Redesigning an antibody against a molybdopterin-guanine dinucleotide biosynthesis adapter protein

The target is a molybdopterin-guanine dinucleotide biosynthesis adapter protein from Lachnospiraceae: MREDSVKDDRQLIFAISGYKNSGKTTMIENLIPILTGYGYKVATIKHDAHDFEPDVPGTDTYRHRKAGALGTAIFSGRRWRIERDAKEKISVKELIKAFPDADVILLEGFKNSGYPKYVCSCPEENADASKIAEVILDMINSK

The starting antibody Fv has a heavy chain (HC) and a light chain (LC), each numbered sequentially: VH: QVQLVQSGAEVKKPGASVKVSCKAFGYNFTKSLIHWVRQAPGQGLEWVGWINIDNGGTNYAQKFQGRVTMTRDTSISTAYMELSRLRSDDTAVYYCARQGRRGNGLGIWGQGTMVTVSS VL: DIQMTQSPSSVSASVGDRVTIACRASESIRNFLNWYQQRPGKAPQLLIYAASTLQSGVPSRFSGSGSGTDFTLTINSLQPEDFATYYCQQIYSQPNTFGGGTKLEIK

Backbone model:
Amino acid sequence: MREDSVKDDRQLIFAISGYKNSGKTTMIENLIPILTGYGYKVATIKHDAHDFEPDVPGTDTYRHRKAGALGTAIFSGRRWRIERDAKEKISVKELIKAFPDADVILLEGFKNSGYPKYVCSCPEENADASKIAEVILDMINSK
Amino acid sequence: QVQLVQSGAEVKKPGASVKVSCKAFGYNFTKSLIHWVRQAPGQGLEWVGWINIDNGGTNYAQKFQGRVTMTRDTSISTAYMELSRLRSDDTAVYYCARQGRRGNGLGIWGQGTMVTVSS
Amino acid sequence: DIQMTQSPSSVSASVGDRVTIACRASESIRNFLNWYQQRPGKAPQLLIYAASTLQSGVPSRFSGSGSGTDFTLTINSLQPEDFATYYCQQIYSQPNTFGGGTKLEIK
Repeated sequence: MREDSVKDDRQLIFAISGYKNSGKTTMIENLIPILTGYGYKVATIKHDAHDFEPDVPGTDTYRHRKAGALGTAIFSGRRWRIERDAKEKISVKELIKAFPDADVILLEGFKNSGYPKYVCSCPEENADASKIAEVILDMINSK
Repeated sequence: QVQLVQSGAEVKKPGASVKVSCKAFGYNFTKSLIHWVRQAPGQGLEWVGWINIDNGGTNYAQKFQGRVTMTRDTSISTAYMELSRLRSDDTAVYYCARQGRRGNGLGIWGQGTMVTVSS
Repeated sequence: DIQMTQSPSSVSASVGDRVTIACRASESIRNFLNWYQQRPGKAPQLLIYAASTLQSGVPSRFSGSGSGTDFTLTINSLQPEDFATYYCQQIYSQPNTFGGGTKLEIK
């Protein structure tokens, strides 16, 4: 049990779903400044059904991974990151635990996850991000 | 009606501290974000920081880090900004403003508090 | 920090004129830009948010345009009450910086 779960279970998980090119990424890009500008900490999680390249070819950490490392981590005074092989299937619930200090976690995709969501249809017909942010803020504040 | 009412003008000597209050009326104070913005005589607007009234979290402009503290007392719907180690270039009108939920603009402003720092 | 540059720093114009005020961001802020009007001796008032959306109660002679790094506030058919200083503010990232202001003087 995480120590902060009793008082701060106000962490909101909210999905932005929809088909490819429905405007999900743009919606999330618009939501983040609104929510952080309102004083909340925001993290994002995306499931990519296809493989992806998490690092820049030729860098030290890319070379470590190419040589067969299970994973690699890099940090500085301002940020850090970690990359590791997925063993079997990693769950969104495990990834949520990586962001215990986020007030809001926005999921890109996850149409069938059961979390509260907005389903994007197309960029021209999607609701304004300000309206979606208002819903999110109301959920955070309702406790 | 929705409004923010600030405490009165202050005259301080260099090295002192000042604490400006901002009392909210006509809306749910505890679910709001309050910004502080200052304006030196004849100059533009300068963002000082904000406080999230819901969780007490703050964010300050770098130049004020270590000298400014923003707090709130939800029982009397009041936000505070305290600025320490005052200098003559801290002479300014200090505004509190509420961030609107739509558009994220500062839609409601207090009347301003003149803080004068002189020997 | 994102720097916001306004131009001109001041402008003189007559009642009825069209006035254009520019605001440039040091990096893209998409459409996360607000415009404020401050009349002498008064607190600022929100005019425009999201670069182009008028705040409720703002006359239609005010308009905003732009995205990315370059933004414009336009006042059509200038009125005596428009004598004020105008500020842009980016709200894309923290700190939410203001431009330096444009003082509009009406002849």

All structures and changes in binding described here are computed predictions, with no measurement to confirm them.

What happens with HC G57N in CDR-H2, HC G100P in CDR-H3 and LC Q94Y in CDR-L3? Predicted binding is much weaker, so the starting design remains the parent, the best so far. HC G57 has no stable contact, HC G100 grazes target Y38, and LC Q94 brushes target T36 and G37. The new design cannot be placed reliably on the target, and such faint contacts do not explain why.

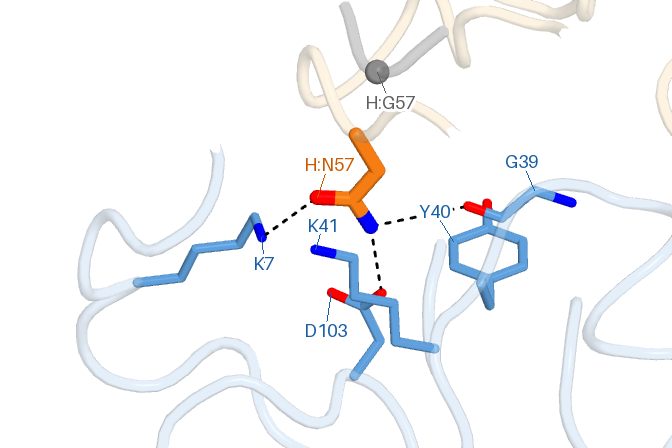
HC G57N, with the old residue in gray, the new in orange, and target residues including G39, Y40 and K41 in blue. Throughout, dashed lines are the polar contacts of just the one model drawn; the discussion ignores those that don't recur across predictions.

How about HC R101Y with LC I91V? By the model, this design is far less likely to bind, and its pose is uncertain. HC R101 lies against target Y38 and L137, forms a salt bridge with target D138 and hydrogen-bonds to target N141, while LC I91 only skims target P33. Tyrosine cannot supply arginine's charge, a plausible cause, although neither replacement is tested alone.

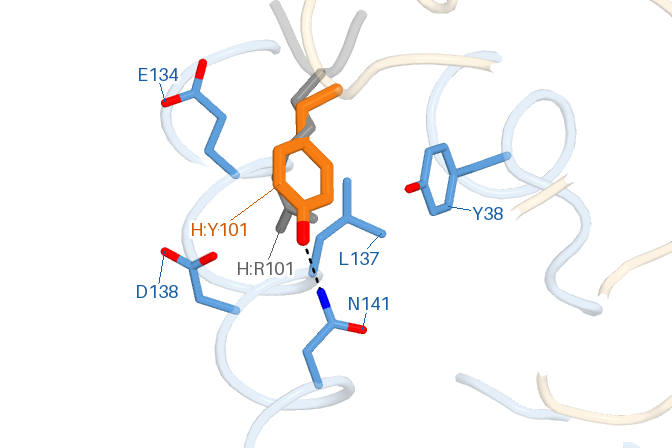
HC R101Y beside target Y38, L137, D138 and N141.

What do HC N52R, Q99H and G100P do together? Predicted binding is stronger, and this design becomes the parent. In CDR-H2, HC N52 hydrogen-bonds to the backbone of target Y38. The longer arginine bonds to the backbone of target G39 instead, rests on target G39 and Y40, and pairs with the charge of target D103. HC H99 keeps the glutamine's packing on target Y38 but loses its bond to the target G37 backbone, and HC P100 still only grazes target Y38.

Elsewhere, HC R102 gains a salt bridge to target D138, while HC K31 lets go of target N141 and HC D54 of target Y40. The arginine's reach may account for the gain, but its effect is not isolated. Proline at HC 100, also in the first design, is evidently tolerated in this company.

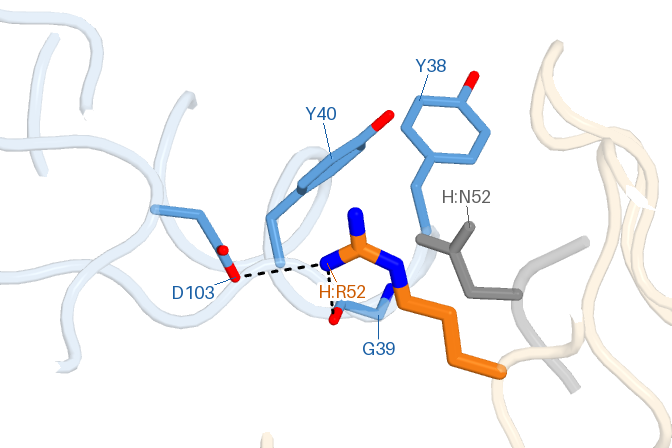
HC N52R with target Y38, G39, Y40 and D103.

Where do HC W50K and H99V take the new parent? Toward much weaker predicted binding, with no dependable pose. In the parent, HC W50 covers target G39 and HC H99 leans on target Y38. Glycine leaves its backbone open to a flat ring, so losing both rings probably removes a fit that flexible lysine and short valine cannot reproduce.

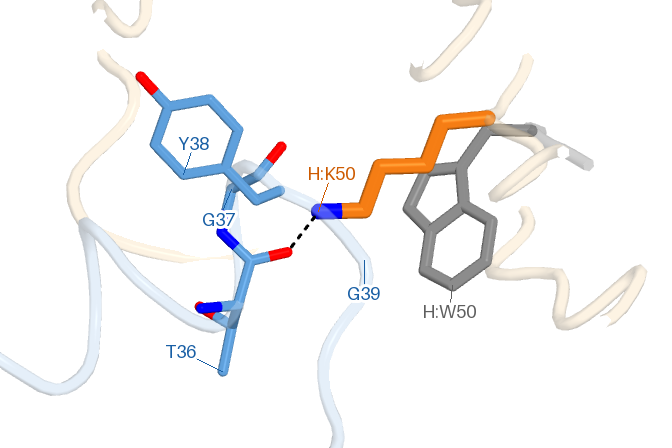
HC W50K near target T36, G37, Y38 and G39.

What follows from HC G103Y with LC R30N and Y92M? The model finds binding far less likely and cannot settle on a pose. The backbone of HC G103 hydrogen-bonds to target Y38, LC R30 in CDR-L1 forms a salt bridge with target E29, and LC Y92 sits against target P33. Crowding in CDR-H3, the lost charge and the lost ring could each contribute.

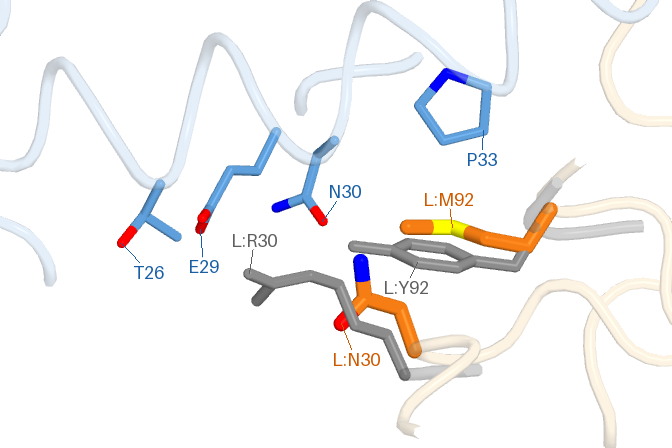
LC R30N and Y92M, overlaid on the parent's pose, near target E29, N30 and P33.

And if the replacements are HC L33M, R52I and G105Y with LC Q94L? Predicted binding weakens sharply, leaving the new contacts unknown. In the parent, HC L33 in CDR-H1 meets target Y38 and G39, LC Q94 bonds to the backbone of target T36, and HC G105 has no lasting contact. Hydrocarbon side chains at HC 52 and LC 94 cannot form hydrogen bonds or salt bridges, which may be part of the cost.

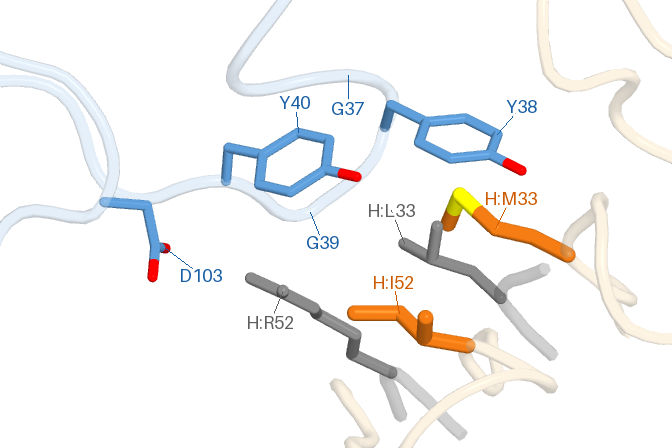
HC R52I and L33M beside target Y38, G39, Y40 and D103.

How does a design with HC R52I, H99L and P100E plus LC F32R fare? It is much less likely to bind, by the model, and has no trustworthy pose. LC F32 spreads over target N30, P33 and I34, a largely nonpolar patch that probably suits a ring better than a charge. The HC 52 arginine and HC 99 ring also go, so the cause remains open.

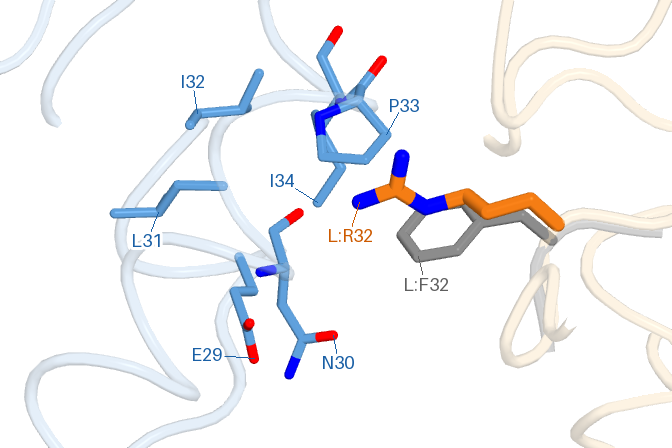
LC F32R, overlaid on the parent's pose, by target N30, P33 and I34.

What comes of HC L33I, R101K and R102K with LC R30K? Far weaker predicted binding, and no reliable placement. In the parent, HC R102 pairs with target E134 and D138, LC R30 pairs with target E29, and the HC R101 backbone bonds to target Y38. Every charge survives, so charge alone seems insufficient. Lysine lacks arginine's broad hydrogen-bonding tip, and isoleucine may fit target Y38 and G39 less well than leucine.

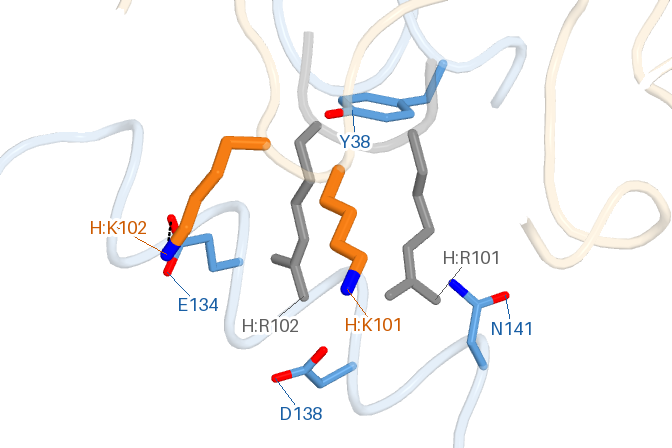
HC R102K and R101K with target Y38, E134, D138 and N141.

What about HC P100S and R101I, neighbours in CDR-H3? Predicted binding is weaker. The serine loses proline's light touch on target Y38, while the isoleucine trades a backbone hydrogen bond for packing among target I34, Y38, A133, E134 and L137. HC K31 picks up target Y38 and N141, and HC D54 pairs with target R10, but HC R102 loses target D138. That salt bridge, the arginine's charge or proline's rigidity may matter more than the added contacts.

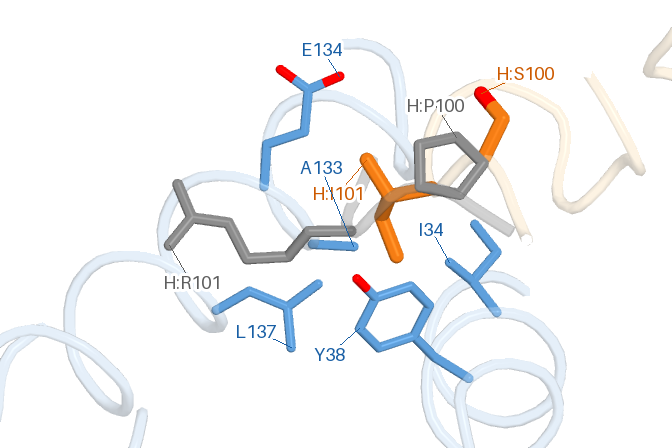
HC R101I and P100S, with the parent overlaid on the new pose, near target I34, Y38 and L137.

How does the model judge HC L33V, R52G and R102Y? As far less likely to bind, with its position on the target unresolved. Valine shortens the side chain facing target Y38 and G39, glycine removes the one reaching target Y40 and D103, and tyrosine cannot form salt bridges with target E134 and D138. Any of these could be responsible.

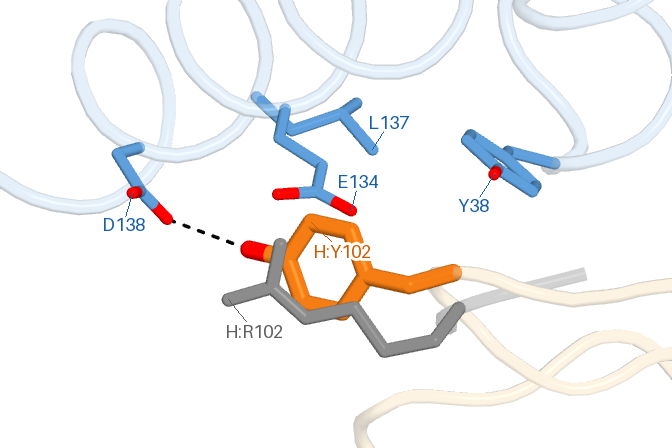
HC R102Y beside target Y38, E134, L137 and D138.

What if HC W50L and R102N join LC F32D and Q94S? Predicted binding is much weaker, and no clear pose emerges. The rings over target G39 and P33 disappear, along with the HC 102 charge, and the side chain near target T36 shrinks. Aspartate at LC 32 looks poorly suited to nonpolar target P33 and I34, though its share cannot be separated.

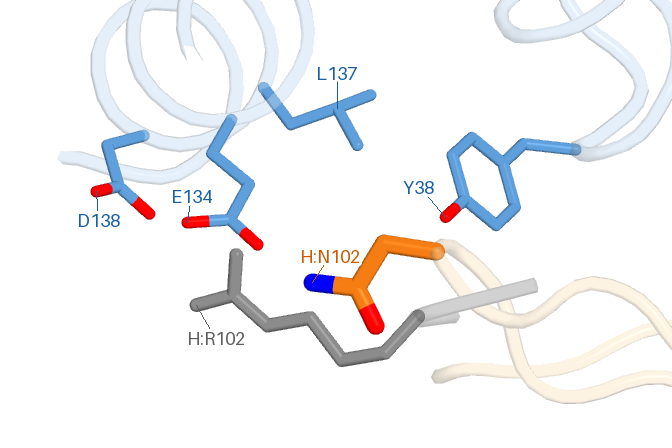
HC R102N, overlaid on the parent's pose, near target E134, L137 and D138.

What do HC R52I and H99L with LC F32R do when HC P100 stays? Binding is again far less likely by the model, with no credible pose. The earlier glutamate at HC 100 is therefore not needed for the drop. Disturbing the parent's hold on target Y38 to Y40, or on target N30, P33 and I34, appears to be enough.

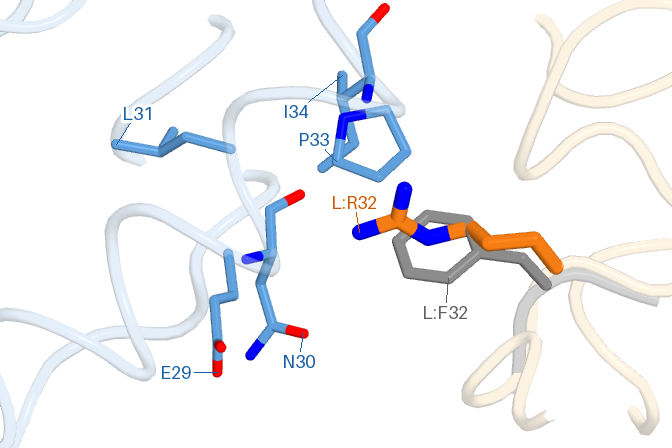
LC F32R, overlaid on the parent's pose, with target E29, N30, P33 and I34.

What is the effect of LC Q94Y and N96W in CDR-L3? Predicted binding is stronger, and both are carried into a new parent. LC Y94 keeps the hydrogen bond to the target T36 backbone and adds packing there. LC N96 has no stable contact, whereas tryptophan reaches target G37. The larger rings plausibly fill space at this helix end, outweighing the contacts HC R102 loses with target E134.

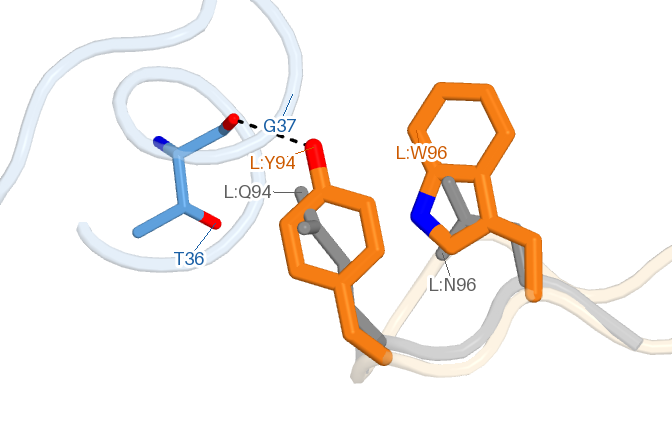
LC Q94Y and N96W next to target T36 and G37.

How do HC I53P, D54N, R102S and G105R change matters? The design is more likely to bind, by the model, and becomes the parent. HC S102 gives up the arginine's packing on target L137 and salt bridge to target D138, merely brushing target S130 and E134. HC N54 now grazes target N141, and HC 53 and 105 have no steady contact before or after.

These local contacts do not explain the gain, but the pose also shifts. HC K31 and R52 gain hydrogen bonds to target Y38, and HC R101 packs against it. Meanwhile HC L33 leaves target G39, HC R52 loses target D103, and LC Y94 loses its bond to target T36. Reshaped loops may seat the antibody better around target Y38.

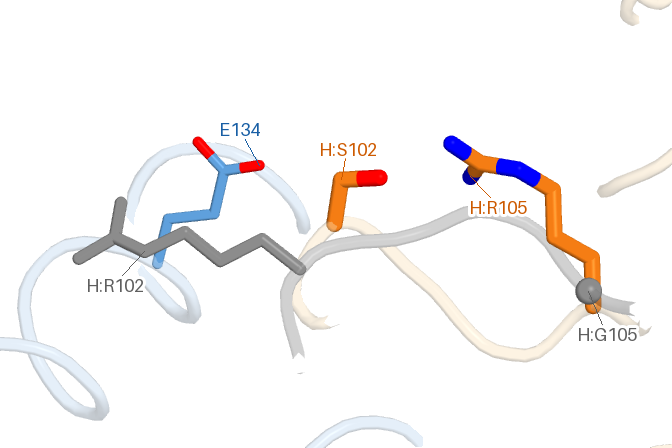
HC R102S and G105R, with the previous parent overlaid on the new pose, and target E134.

What happens when HC N54D, HC H99Q and LC Y94Q restore three starting residues? Predicted binding weakens. HC H99 packs against target G37 and Y38, and LC Y94 both packs on and bonds to target G37. The glutamines offer only hydrogen bonds, to the backbones of target G37 and T36 respectively. HC 54 no longer grazes target N141, and HC R52 loses its bonds to the target backbone. This suggests that the rings help, without singling out either.

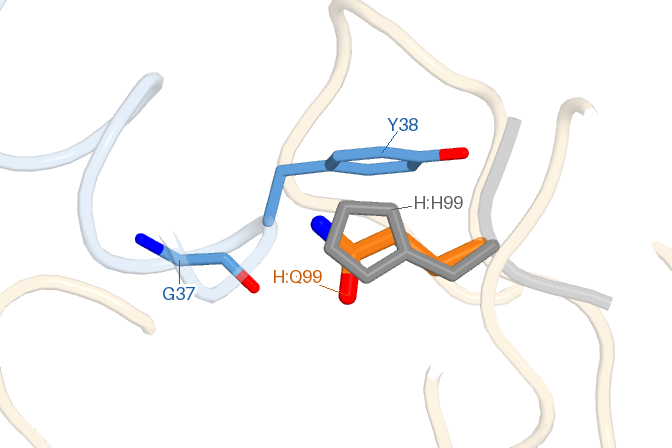
HC H99Q beside target G37 and Y38.

And HC R52S and N55G with LC R30L? The model rates this design less likely to bind. Serine loses the hydrogen bonds HC R52 makes to target Y38, G39 and Y40, and its packing on the last. Leucine only skims target E29 and N30, where LC R30 has a salt bridge and a hydrogen bond. HC 55 has no stable contact either way, so the lost arginines are the likelier cause.

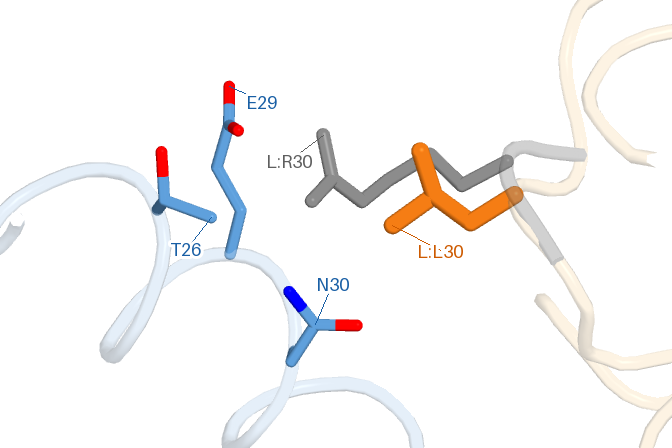
LC R30L near target T26, E29 and N30.

The best design overall carries HC N52R, I53P, D54N, Q99H, G100P, R102S and G105R with LC Q94Y and N96W. Its interface is confidently modelled, and its predicted binding is far stronger than at the start: VH: QVQLVQSGAEVKKPGASVKVSCKAFGYNFTKSLIHWVRQAPGQGLEWVGWIRPNNGGTNYAQKFQGRVTMTRDTSISTAYMELSRLRSDDTAVYYCARHPRSGNRLGIWGQGTMVTVSS VL: DIQMTQSPSSVSASVGDRVTIACRASESIRNFLNWYQQRPGKAPQLLIYAASTLQSGVPSRFSGSGSGTDFTLTINSLQPEDFATYYCQQIYSYPWTFGGGTKLEIK

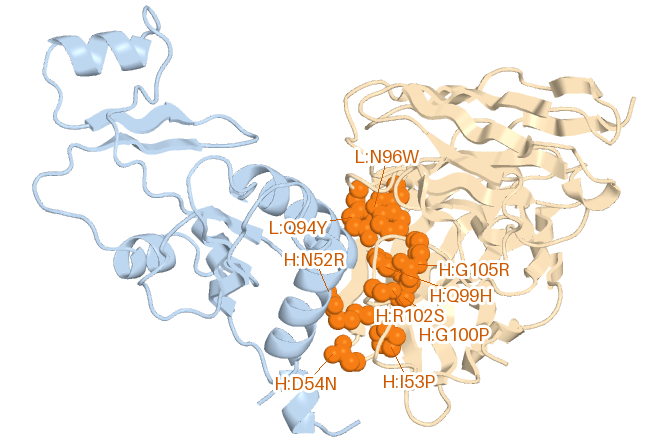
The final complex, with the target in pale blue, the antibody in pale orange and the replaced side chains as orange spheres.

What, then, does this target want? The predictions favor rings around the helix end and loop from target T36 to Y40: HC W50 on target G39, HC H99 on target G37 and Y38, and LC Y94 and W96 on target G37, supported by HC L33 on target Y38. They also favor aromatic LC F32 and Y92 over target P33, whose backbone accepts a hydrogen bond from HC N104. Arginine suits HC 52 for bonding along target Y38 to Y40, HC 101 for target Y38, L137 and D138, and LC 30 for target E29 and N30. At HC 102 it can give way to serine, at least alongside the accompanying loop changes.

The predictions disfavor designs that swap those rings for charged or aliphatic side chains, or the three arginines for shorter or uncharged ones. Because every design changes several residues, these preferences are firmer for the combinations than for any single position.